# An antibody Fv at a helix and loop surface of an HNH endonuclease

Target, an HNH endonuclease: MRTKNAKAITKAESAYLGWVKSQPCGVCGQAGPSDAHHIEQGKHFLCIPLCKDCHQGSFNGLHGQARIWSVLKKTELSVLNDTIGAYSR

Starting Fv: VH: QITLKESGPTLVKPTQTLTLTCTVSGFSHPFYGDNWIRQPPGKALEWLGVIESSGNTKYNAAFMSRLTITKDNSKNQVVLTMNNMDPVDTATYYCARGELEDPITLKMYWGQGTLVTVSS VL: DIQMTQSPSSLSASVGDRVTITCKASQDVYPFLAWYQQKPGKAPKLLIYDATSRETGVPDRFSGSGYGTDFTFTISSLQPEDIATYFCQQNFKIPLTFGQGTKLEIK

In silico complex, binder last:
């Protein structure tokens, strides 16, 4: 179990997470649905859309060698900024 | 420099299972993927699948029902198993290691290849 | 899957000619494209990686350009030993995919 002692999700947080999962990958732009990656566990607004390769890929993924992140000069925080910007439009 | 060599049978009958072994030697990065790629005579290369240094496998959807890639780290060997061979599977089979250099550069290092003929 | 469309499929040129081969990807592969030379009965030999970088020991007459979906491979002055099939490969995403090849012949 990876998520223990989590606080109850608010309606605003749940709406944001649902929207994130529908978005293209914040790194490579691959059409959704995307994984909703939590930058910090339990912080539901600190969440970004990632395709499986950009999330978990051995070479490209954030949890791998982050190859595509390096090429596109993206970080979790830069993708979060873009994601919040898109949500606010 | 990485050296890869494919070994196994050169003739297989239809419906039989092909087993090929790739022996890898030389210097290598800790993060890599060992690929199997084939080339039918006079045709383009086809990627079959990969086993990564983590042990994770990925297969070409066209072949995944009859394809298994495993590895034995103690022997530095990667094994391709392909079931239910058919004459259309006649090809030169290559193993190739993809290594990530300079965080973004992926280079492929190829074995010499082995021709596998599938016929009665 | 990312399809690689290469052209021409064959070409004939004279020693000293400039030779150009193109490769188009069906989606953005960024710089993650390689060019290979393959002679009959031999494994592919890497010439160009990351679209533009020459592999160690590859003569200066071989070059690559492009980024994204459109890539070009050039031999600036064709030599007799350059008779081979040339193909591109994207290594951005699995499955790895290859151009169908360009058979290069000397007139």
């Amino acid at each position: 179990m990876r998520t223990k002692n989590a606080k109850a999700i608010t309606k605003a947080e749940s709406a944001y997470l649902g929207w994130v999962k529908s978005q293209p990958c914040g790194v490579c732009g691959q059409a959704g649905p995307s994984d909703a990656h939590h930058i910090e566990q339990g912080k539901h607004f600190l969440c970004i859309p990632l395709c499986k390769d950009c999330h978990q890929g051995s070479f490209n993924g954030l949890h791998g060698q982050a190859r595509i992140w390096s090429v596109l000069k993206k970080t979790e925080l830069s993708v979060l900024n873009d994601t919040i910007g898109a949500y606010s439009r | 420099q990485i050296t890869l060599k494919e070994s196994g049978p050169t003739l297989v009958k239809p419906t039989q299972t092909l087993t090929l072994t790739c022996t890898v030697s030389g210097f290598s990065h800790p993060f890599y993927g060992d690929n199997w790629i084939r080339q039918p005579p006079g045709k383009a290369l086809e990627w079959l699948g990969v086993i990564e240094s983590s042990g994770n496998t990925k297969y070409n959807a066209a072949f995944m029902s009859r394809l298994t890639i495993t590895k034995d780290n103690s022997k530095n060997q990667v094994v391709l198993t392909m079931n239910n061979m058919d004459p259309v599977d006649t090809a030169t089979y290559y193993c190739a290691r993809g290594e990530l250099e300079d965080p973004i550069t992926l280079k492929m290092y190829w074995g010499q290849g082995t021709l596998v003929t599938v016929s009665s | 899957d990312i399809q690689m469309t290469q052209s021409p499929s064959s070409l004939s040129a004279s020693v000293g000619d400039r030779v150009t081969i193109t490769c188009k990807a069906s989606q953005d592969v960024y710089p993650f494209l390689a060019w290979y030379q393959q002679k009959p009965g031999k494994a592919p030999k890497l010439l160009i990686y990351d679209a533009t970088s020459r592999e160690t020991g590859v003569p200066d007459r071989f070059s690559g350009s492009g980024y994204g979906t459109d890539f070009t491979f050039t031999i600036s002055s064709l030599q007799p030993e350059d008779i081979a099939t040339y193909f591109c490969q994207q290594n951005f995403k699995i499955p790895l995919t290859f151009g169908q090849g360009t058979k290069l012949e000397i007139k």

The site includes the target's helical residues R67, I68, S70, V71 and L72 and its loop residues S58, F59, N60 and Q65. Binder residues carry the prefix H: (heavy chain) or L: (light chain), and target residues carry none. Numbering is sequential along each chain and follows no antibody scheme.

All structures are modelled, and every verdict on binding is a prediction from a computed interface score, not a measurement. Each step edits the incumbent, the best design so far, and is compared with it. Edits carry forward only when a variant becomes the incumbent.

## Heavy-chain contacts and light-chain aromatics

Step 1 is H:E52R + H:L100I. In CDR-H2, H:E52 hydrogen-bonds to S58, while H:L100 in CDR-H3 lies against F59, Q65 and R67. The variant is a far poorer predicted binder, and the model cannot place it reliably. Reversing the charge at H:52 or moving the branch point at H:100 could each disturb the fit, but their effects are not separated.

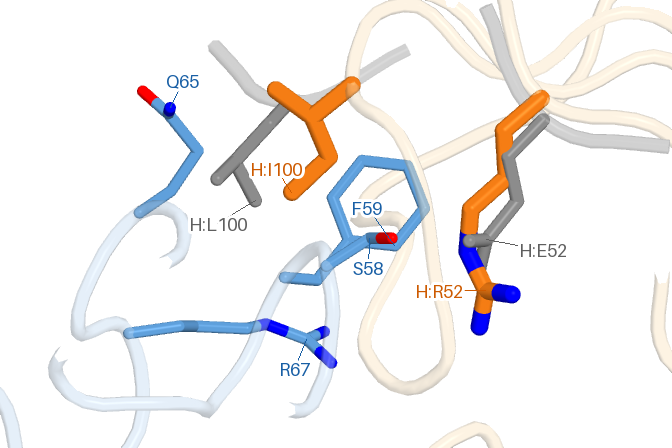
H:E52R + H:L100I overlaid on the earlier pose, with old side chains in gray, new ones in orange and target residues S58, F59, Q65 and R67 in blue. In every panel, a dashed line is a polar contact in that particular model; some don't hold up in repeat predictions, and the text doesn't count them.

Step 2 makes the single edit L:F92W in CDR-L3, where the phenylalanine touches I68 and its backbone hydrogen-bonds to N60. Computed binding goes down sharply. No dependable pose emerges, which suggests that the larger, fused ring of tryptophan is hard to accommodate here.

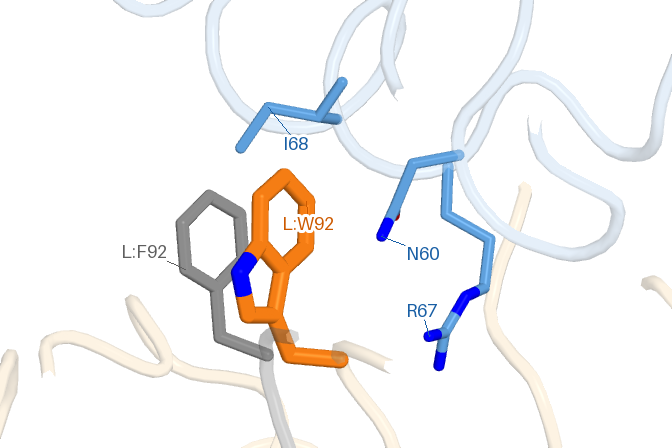
L:F92W with target residues N60, R67 and I68.

Step 3 combines H:I104W + L:F32Q. H:I104 in CDR-H3 rests on R67, S70 and V71 and bonds to R67 through its backbone; L:F32 in CDR-L1 also covers R67 and V71. The calculation strongly disfavors the pair and leaves its placement uncertain. Added bulk on one side of this shared patch, or the loss of a ring on the other, may be responsible.

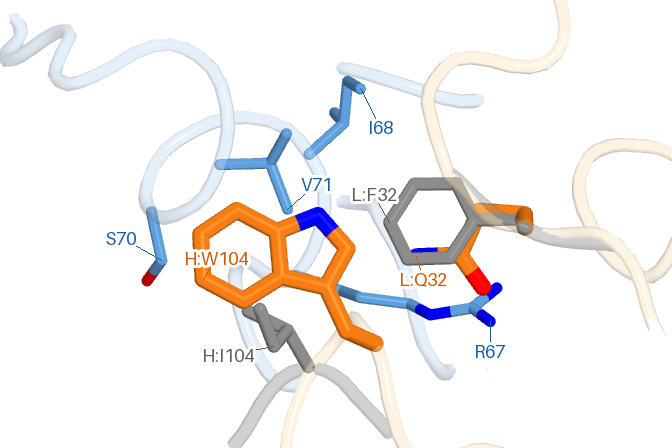
H:I104W + L:F32Q overlaid on the earlier pose, with target residues R67, I68, S70 and V71.

Step 4, H:E52D + H:I104L, shortens the acid that reaches S58 and reshapes the side chain lying on R67, S70 and V71. The result is inferior by the score, so the starting design remains the incumbent. With no trustworthy pose, one can only infer that reach or shape matters at one or both positions, since charge and hydrophobicity are conserved.

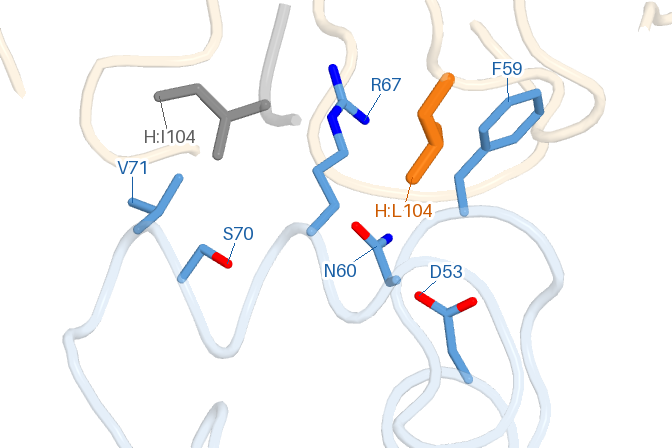
H:I104L overlaid on the earlier pose, with target residues D53, F59, N60, R67, S70 and V71.

## Target F59 and the CDR-H3 loop

Step 5 introduces H:G33M in CDR-H1, where the glycine only grazes F59. The modelled interface improves, and this variant becomes the incumbent. The methionine now packs against F59. Its flexible, nonpolar side chain probably fills space that glycine leaves empty and buries more of the target's aromatic ring.

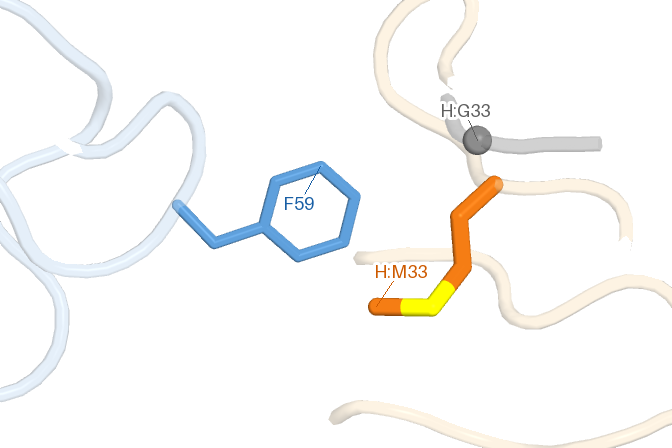
H:G33M with target residue F59.

Step 6 is H:P103N + L:F32Y. The CDR-H3 proline makes only glancing contact with Q65, R67 and S70, whereas L:F32 sits against R67 and V71. This variant is a poorer predicted binder. H:N103 gains a hydrogen bond to Q65 and L:Y32 keeps the ring's contacts, but L:Y30 loses its packing on I68 and L:F92 its packing on N60. The new bond apparently fails to offset a loosened light-chain fit.

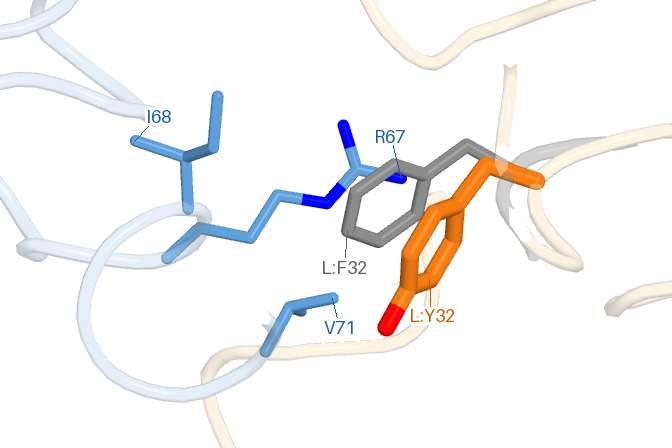
L:F32Y with target residues R67, I68 and V71.

Step 7, H:L106N, replaces a CDR-H3 leucine that touches both F59 and R67. The modelled interface deteriorates severely, and no reliable binding geometry remains. Asparagine is near leucine in size but polar, so the position likely needs a hydrophobic surface against the F59 ring and the aliphatic stem of R67.

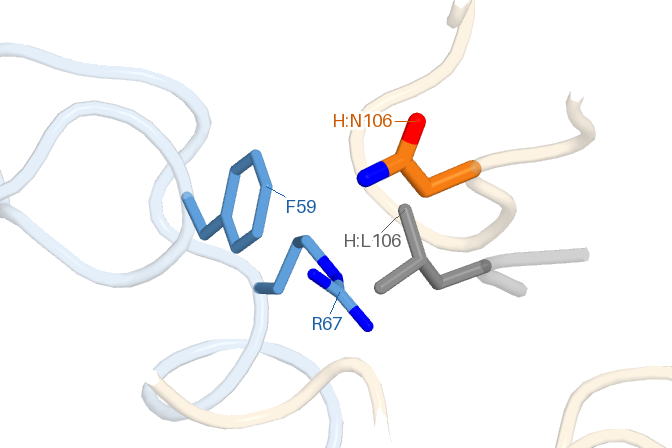
H:L106N with target residues F59 and R67.

Step 8 pairs H:P103D + L:P31M. The first proline skims Q65, R67 and S70, and the second, in CDR-L1, rests on V71. Computed binding goes down. H:D103 merely brushes R67, with no salt bridge, and L:M31 still meets V71. These contacts explain little, although losing proline's backbone restraint could cost either loop.

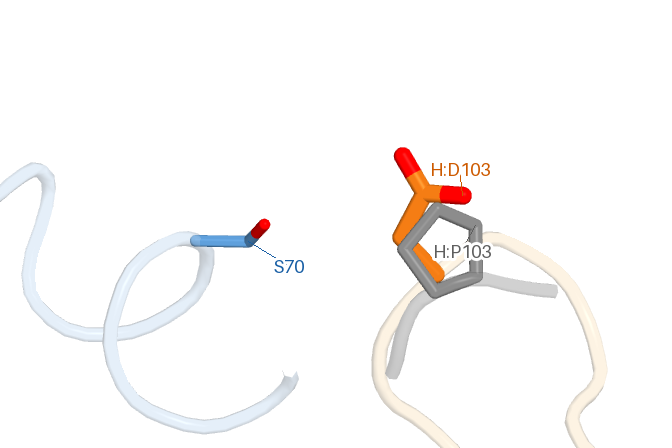
H:P103D with target residue S70.

Step 9 makes two CDR-H3 edits, H:L100M + H:D102S. In the incumbent, H:L100 touches F59 and Q65, and H:D102 has no lasting contact with the target. The calculation favors the variant, and both edits join H:G33M in the new incumbent. H:M100 reaches R67 as well as F59 and Q65, while H:S102 stays off the target. A backbone hydrogen bond to R67 is lost at H:I104 and gained at L:F92. Methionine's longer reach is a plausible cause, but removing the charge at H:102 may also contribute.

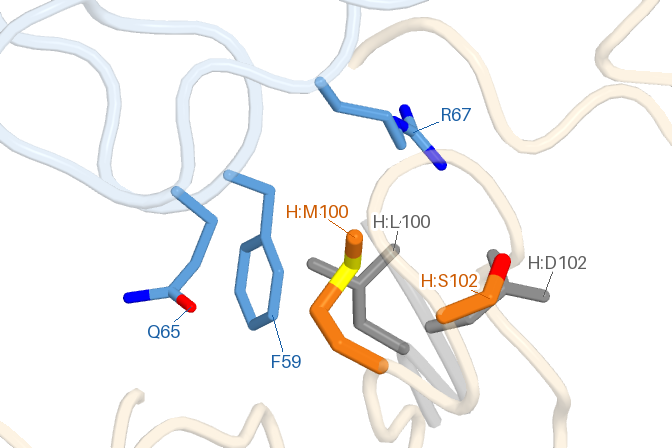
H:L100M + H:D102S with target residues F59, Q65 and R67.

## The R67 helix and its neighbouring loop

Step 10 is H:G98S + H:I104L. H:G98, at the base of CDR-H3, makes no persistent target contact, and H:I104 now lies on S70 and V71. The variant is far inferior by the score. H:S98 scarcely reaches F59, and H:L104 keeps S70 but loses V71. L:P31 also leaves V71, and L:F92 loses its N60 packing and its bond to R67. Such scattered losses suggest a shift in how the Fv sits, which either edit could cause.

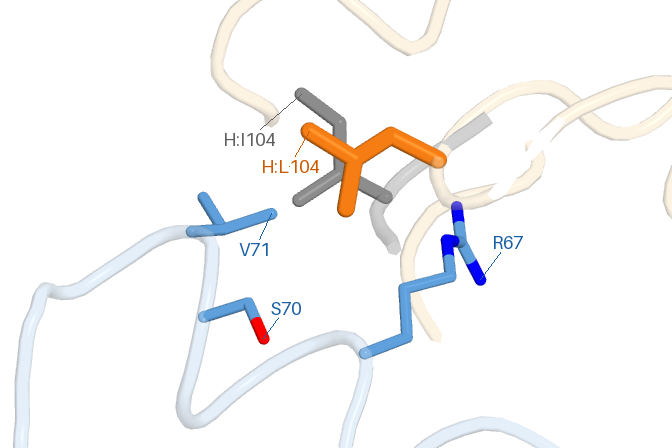
H:I104L with target residues R67, S70 and V71.

Step 11 introduces two acids, H:I104E + L:N91D. The isoleucine covers S70 and V71, and L:N91 in CDR-L3 hydrogen-bonds to R67 through both backbone and side chain. Computed binding falls steeply. Yet H:E104 hydrogen-bonds to S70 and still touches V71, while L:D91 keeps the backbone bond and forms a salt bridge with R67. The contacts alone do not account for the drop. One possibility is that stripping water from a carboxylate costs more than the new interactions return.

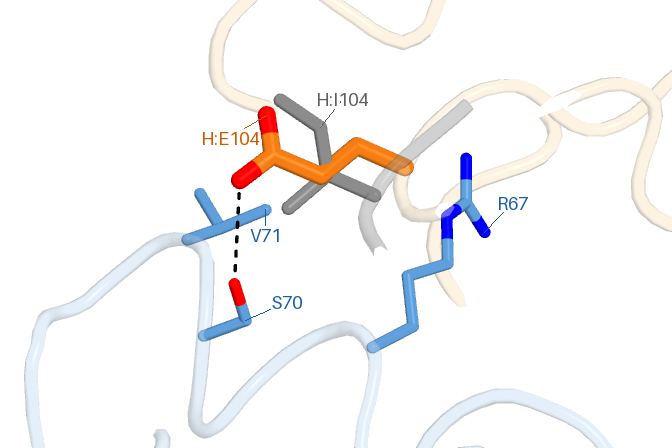
H:I104E with target residues R67, S70 and V71.

Step 12 combines H:L106F + L:F92I. H:L106 touches F59 and R67; L:F92 lies against N60 and I68, with backbone bonds to N60 and R67. The pair is disfavored by the calculation. H:F106 retains only F59, and L:I92 only the bond to N60. H:I104 regains its backbone bond to R67, but L:Y30 loses a hydrogen bond to the backbone of C28. Both replacements are nonpolar and both lose packing, so shape appears to matter alongside hydrophobicity.

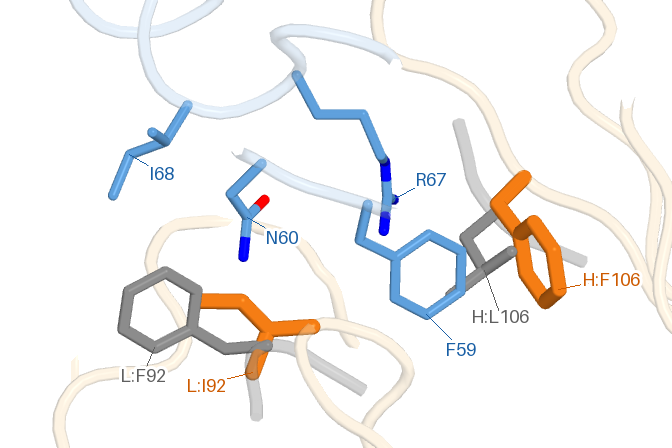
H:L106F + L:F92I with target residues F59, N60, R67 and I68.

Step 13, H:F31Y, adds a hydroxyl to a CDR-H1 ring that leans on Q65. Predicted binding is essentially unchanged, and the incumbent stays. The tyrosine touches F59 as well as Q65, L:L96 also meets F59, and the backbone bond to R67 passes from L:F92 to H:I104. The hydroxyl finds no hydrogen-bond partner on the target, which may be why it is tolerated without benefit.

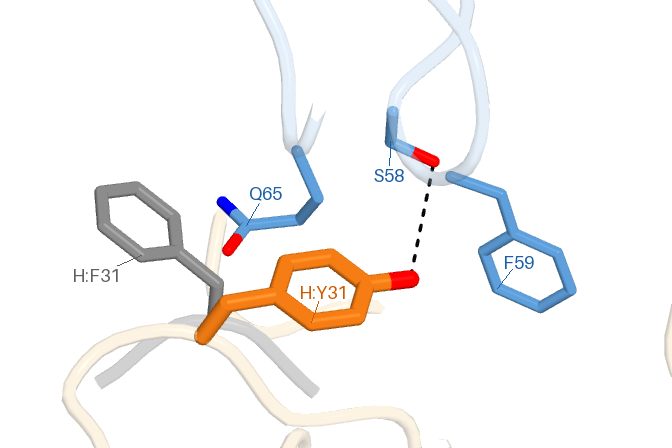
H:F31Y with target residues S58, F59 and Q65.

Step 14 is H:G98Y + L:Y30V. The glycine has no stable target contact, whereas L:Y30 in CDR-L1 covers I68 and L72 and bonds to the C28 backbone. The modelled interface deteriorates greatly. H:Y98 hardly touches F59, and L:V30 meets V71 and L72 but neither I68 nor C28. L:K93 gains a salt bridge with D53, while L:F92 loses its N60 packing and its bond to R67. The same L:F92 losses accompany H:G98S, hinting that a side chain at H:98 disturbs the fit, though valine's short reach may matter too.

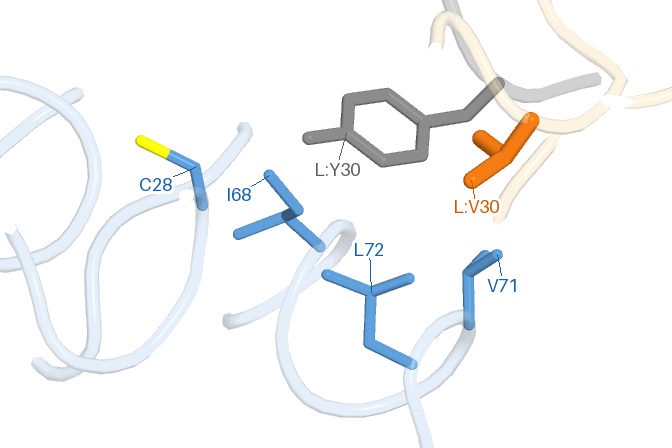
L:Y30V with target residues C28, I68, V71 and L72.

## CDR-L3 against N60, R67 and I68

Step 15 makes the edit L:F92Y, at the residue that packs against N60 and I68 and forms backbone bonds to N60 and R67. The variant is a better predicted binder and becomes the incumbent. Tyrosine keeps all those contacts and adds none, so they leave the gain unexplained. Its hydroxyl may suit a partly exposed, polar edge while the ring preserves the fit.

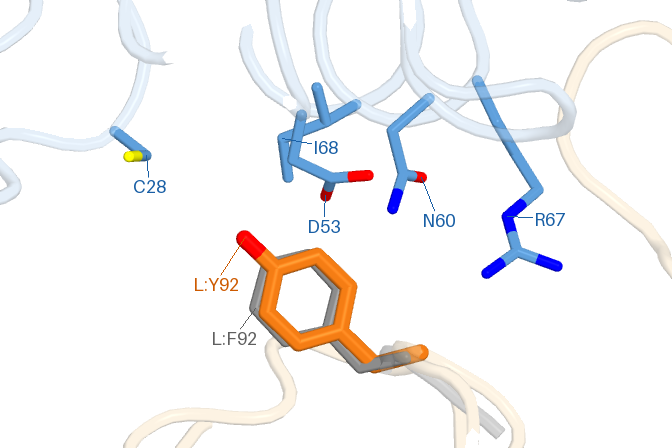
L:F92Y with target residues C28, D53, N60, R67 and I68.

Step 16, L:Y92K, exchanges that ring on N60 and I68 for a flexible, positively charged chain. Computed binding goes down. The backbone bonds survive, but the packing on both residues disappears. Nearby, L:N91 recovers a side-chain bond to R67 and L:K93 loses contact with D53. Together with the other edits at L:92, this points to a preference for a single aromatic ring.

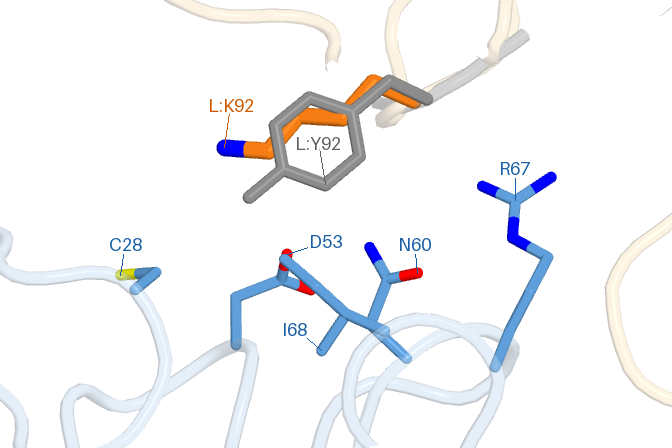
L:Y92K with target residues C28, D53, N60, R67 and I68.

Step 17 is L:N91Y, at a residue that holds R67 through its backbone in the incumbent. The calculation disfavors the edit. L:Y91 preserves that bond but adds no contact, and H:L106 no longer packs against R67. The bulky ring probably crowds the space where the two chains meet around the arginine.

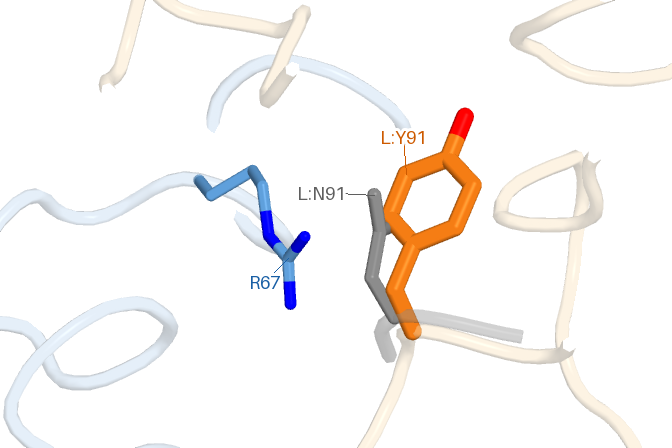
L:N91Y with target residue R67.

## The interface as a whole

The best design of the series is the incumbent from step 15, carrying H:G33M + H:L100M + H:D102S + L:F92Y. It is far superior to the start by the score, and its interface is modelled with confidence.

Final Fv: VH: QITLKESGPTLVKPTQTLTLTCTVSGFSHPFYMDNWIRQPPGKALEWLGVIESSGNTKYNAAFMSRLTITKDNSKNQVVLTMNNMDPVDTATYYCARGEMESPITLKMYWGQGTLVTVSS VL: DIQMTQSPSSLSASVGDRVTITCKASQDVYPFLAWYQQKPGKAPKLLIYDATSRETGVPDRFSGSGYGTDFTFTISSLQPEDIATYFCQQNYKIPLTFGQGTKLEIK

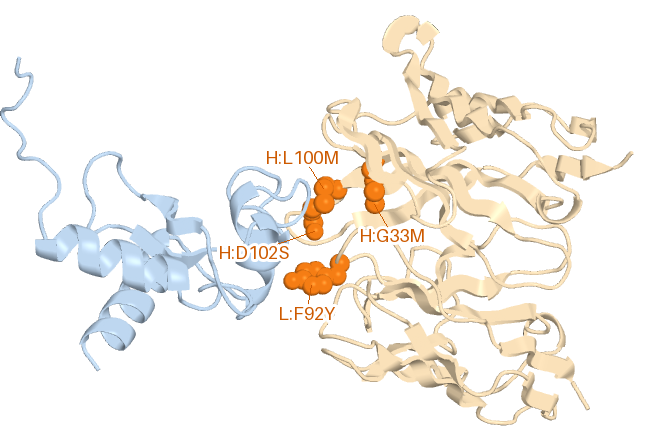
The whole final complex, with the target in pale blue, the binder in pale orange and side chains that differ from the start as orange spheres.

On the target's loop, the predictions favor nonpolar cover for F59. Methionine at H:33 and leucine at H:106 supply it, and each is supported by a single-edit comparison. Beside them, H:31 accepts phenylalanine or tyrosine, and H:E52 hydrogen-bonds to S58. Methionine at H:100 lies on Q65 and R67 in the final model, although its predicted benefit cannot be separated from that of H:D102S.

On the helix, the predictions favor enclosing R67 with H:M100, H:L106 and L:F32 while the backbones of L:N91 and L:Y92 hydrogen-bond to it. L:92 does best with a single aromatic ring against N60 and I68, with tyrosine ahead of phenylalanine, and L:91 with a compact, neutral asparagine. H:I104, L:Y30, L:P31 and L:F32 cover the hydrophobic patch of I68, V71 and L72, and L:Y30 also bonds to the C28 backbone.

The clearest choices to avoid, by these predictions, are asparagine at H:106, tryptophan or lysine at L:92, and tyrosine at L:91. Every variant that replaces H:E52, H:G98, H:P103, H:I104 or L:F32 is also disfavored, though always with a second edit present. A new hydrogen bond or salt bridge does not by itself ensure better computed binding at this site, which appears to reward close, well-shaped packing.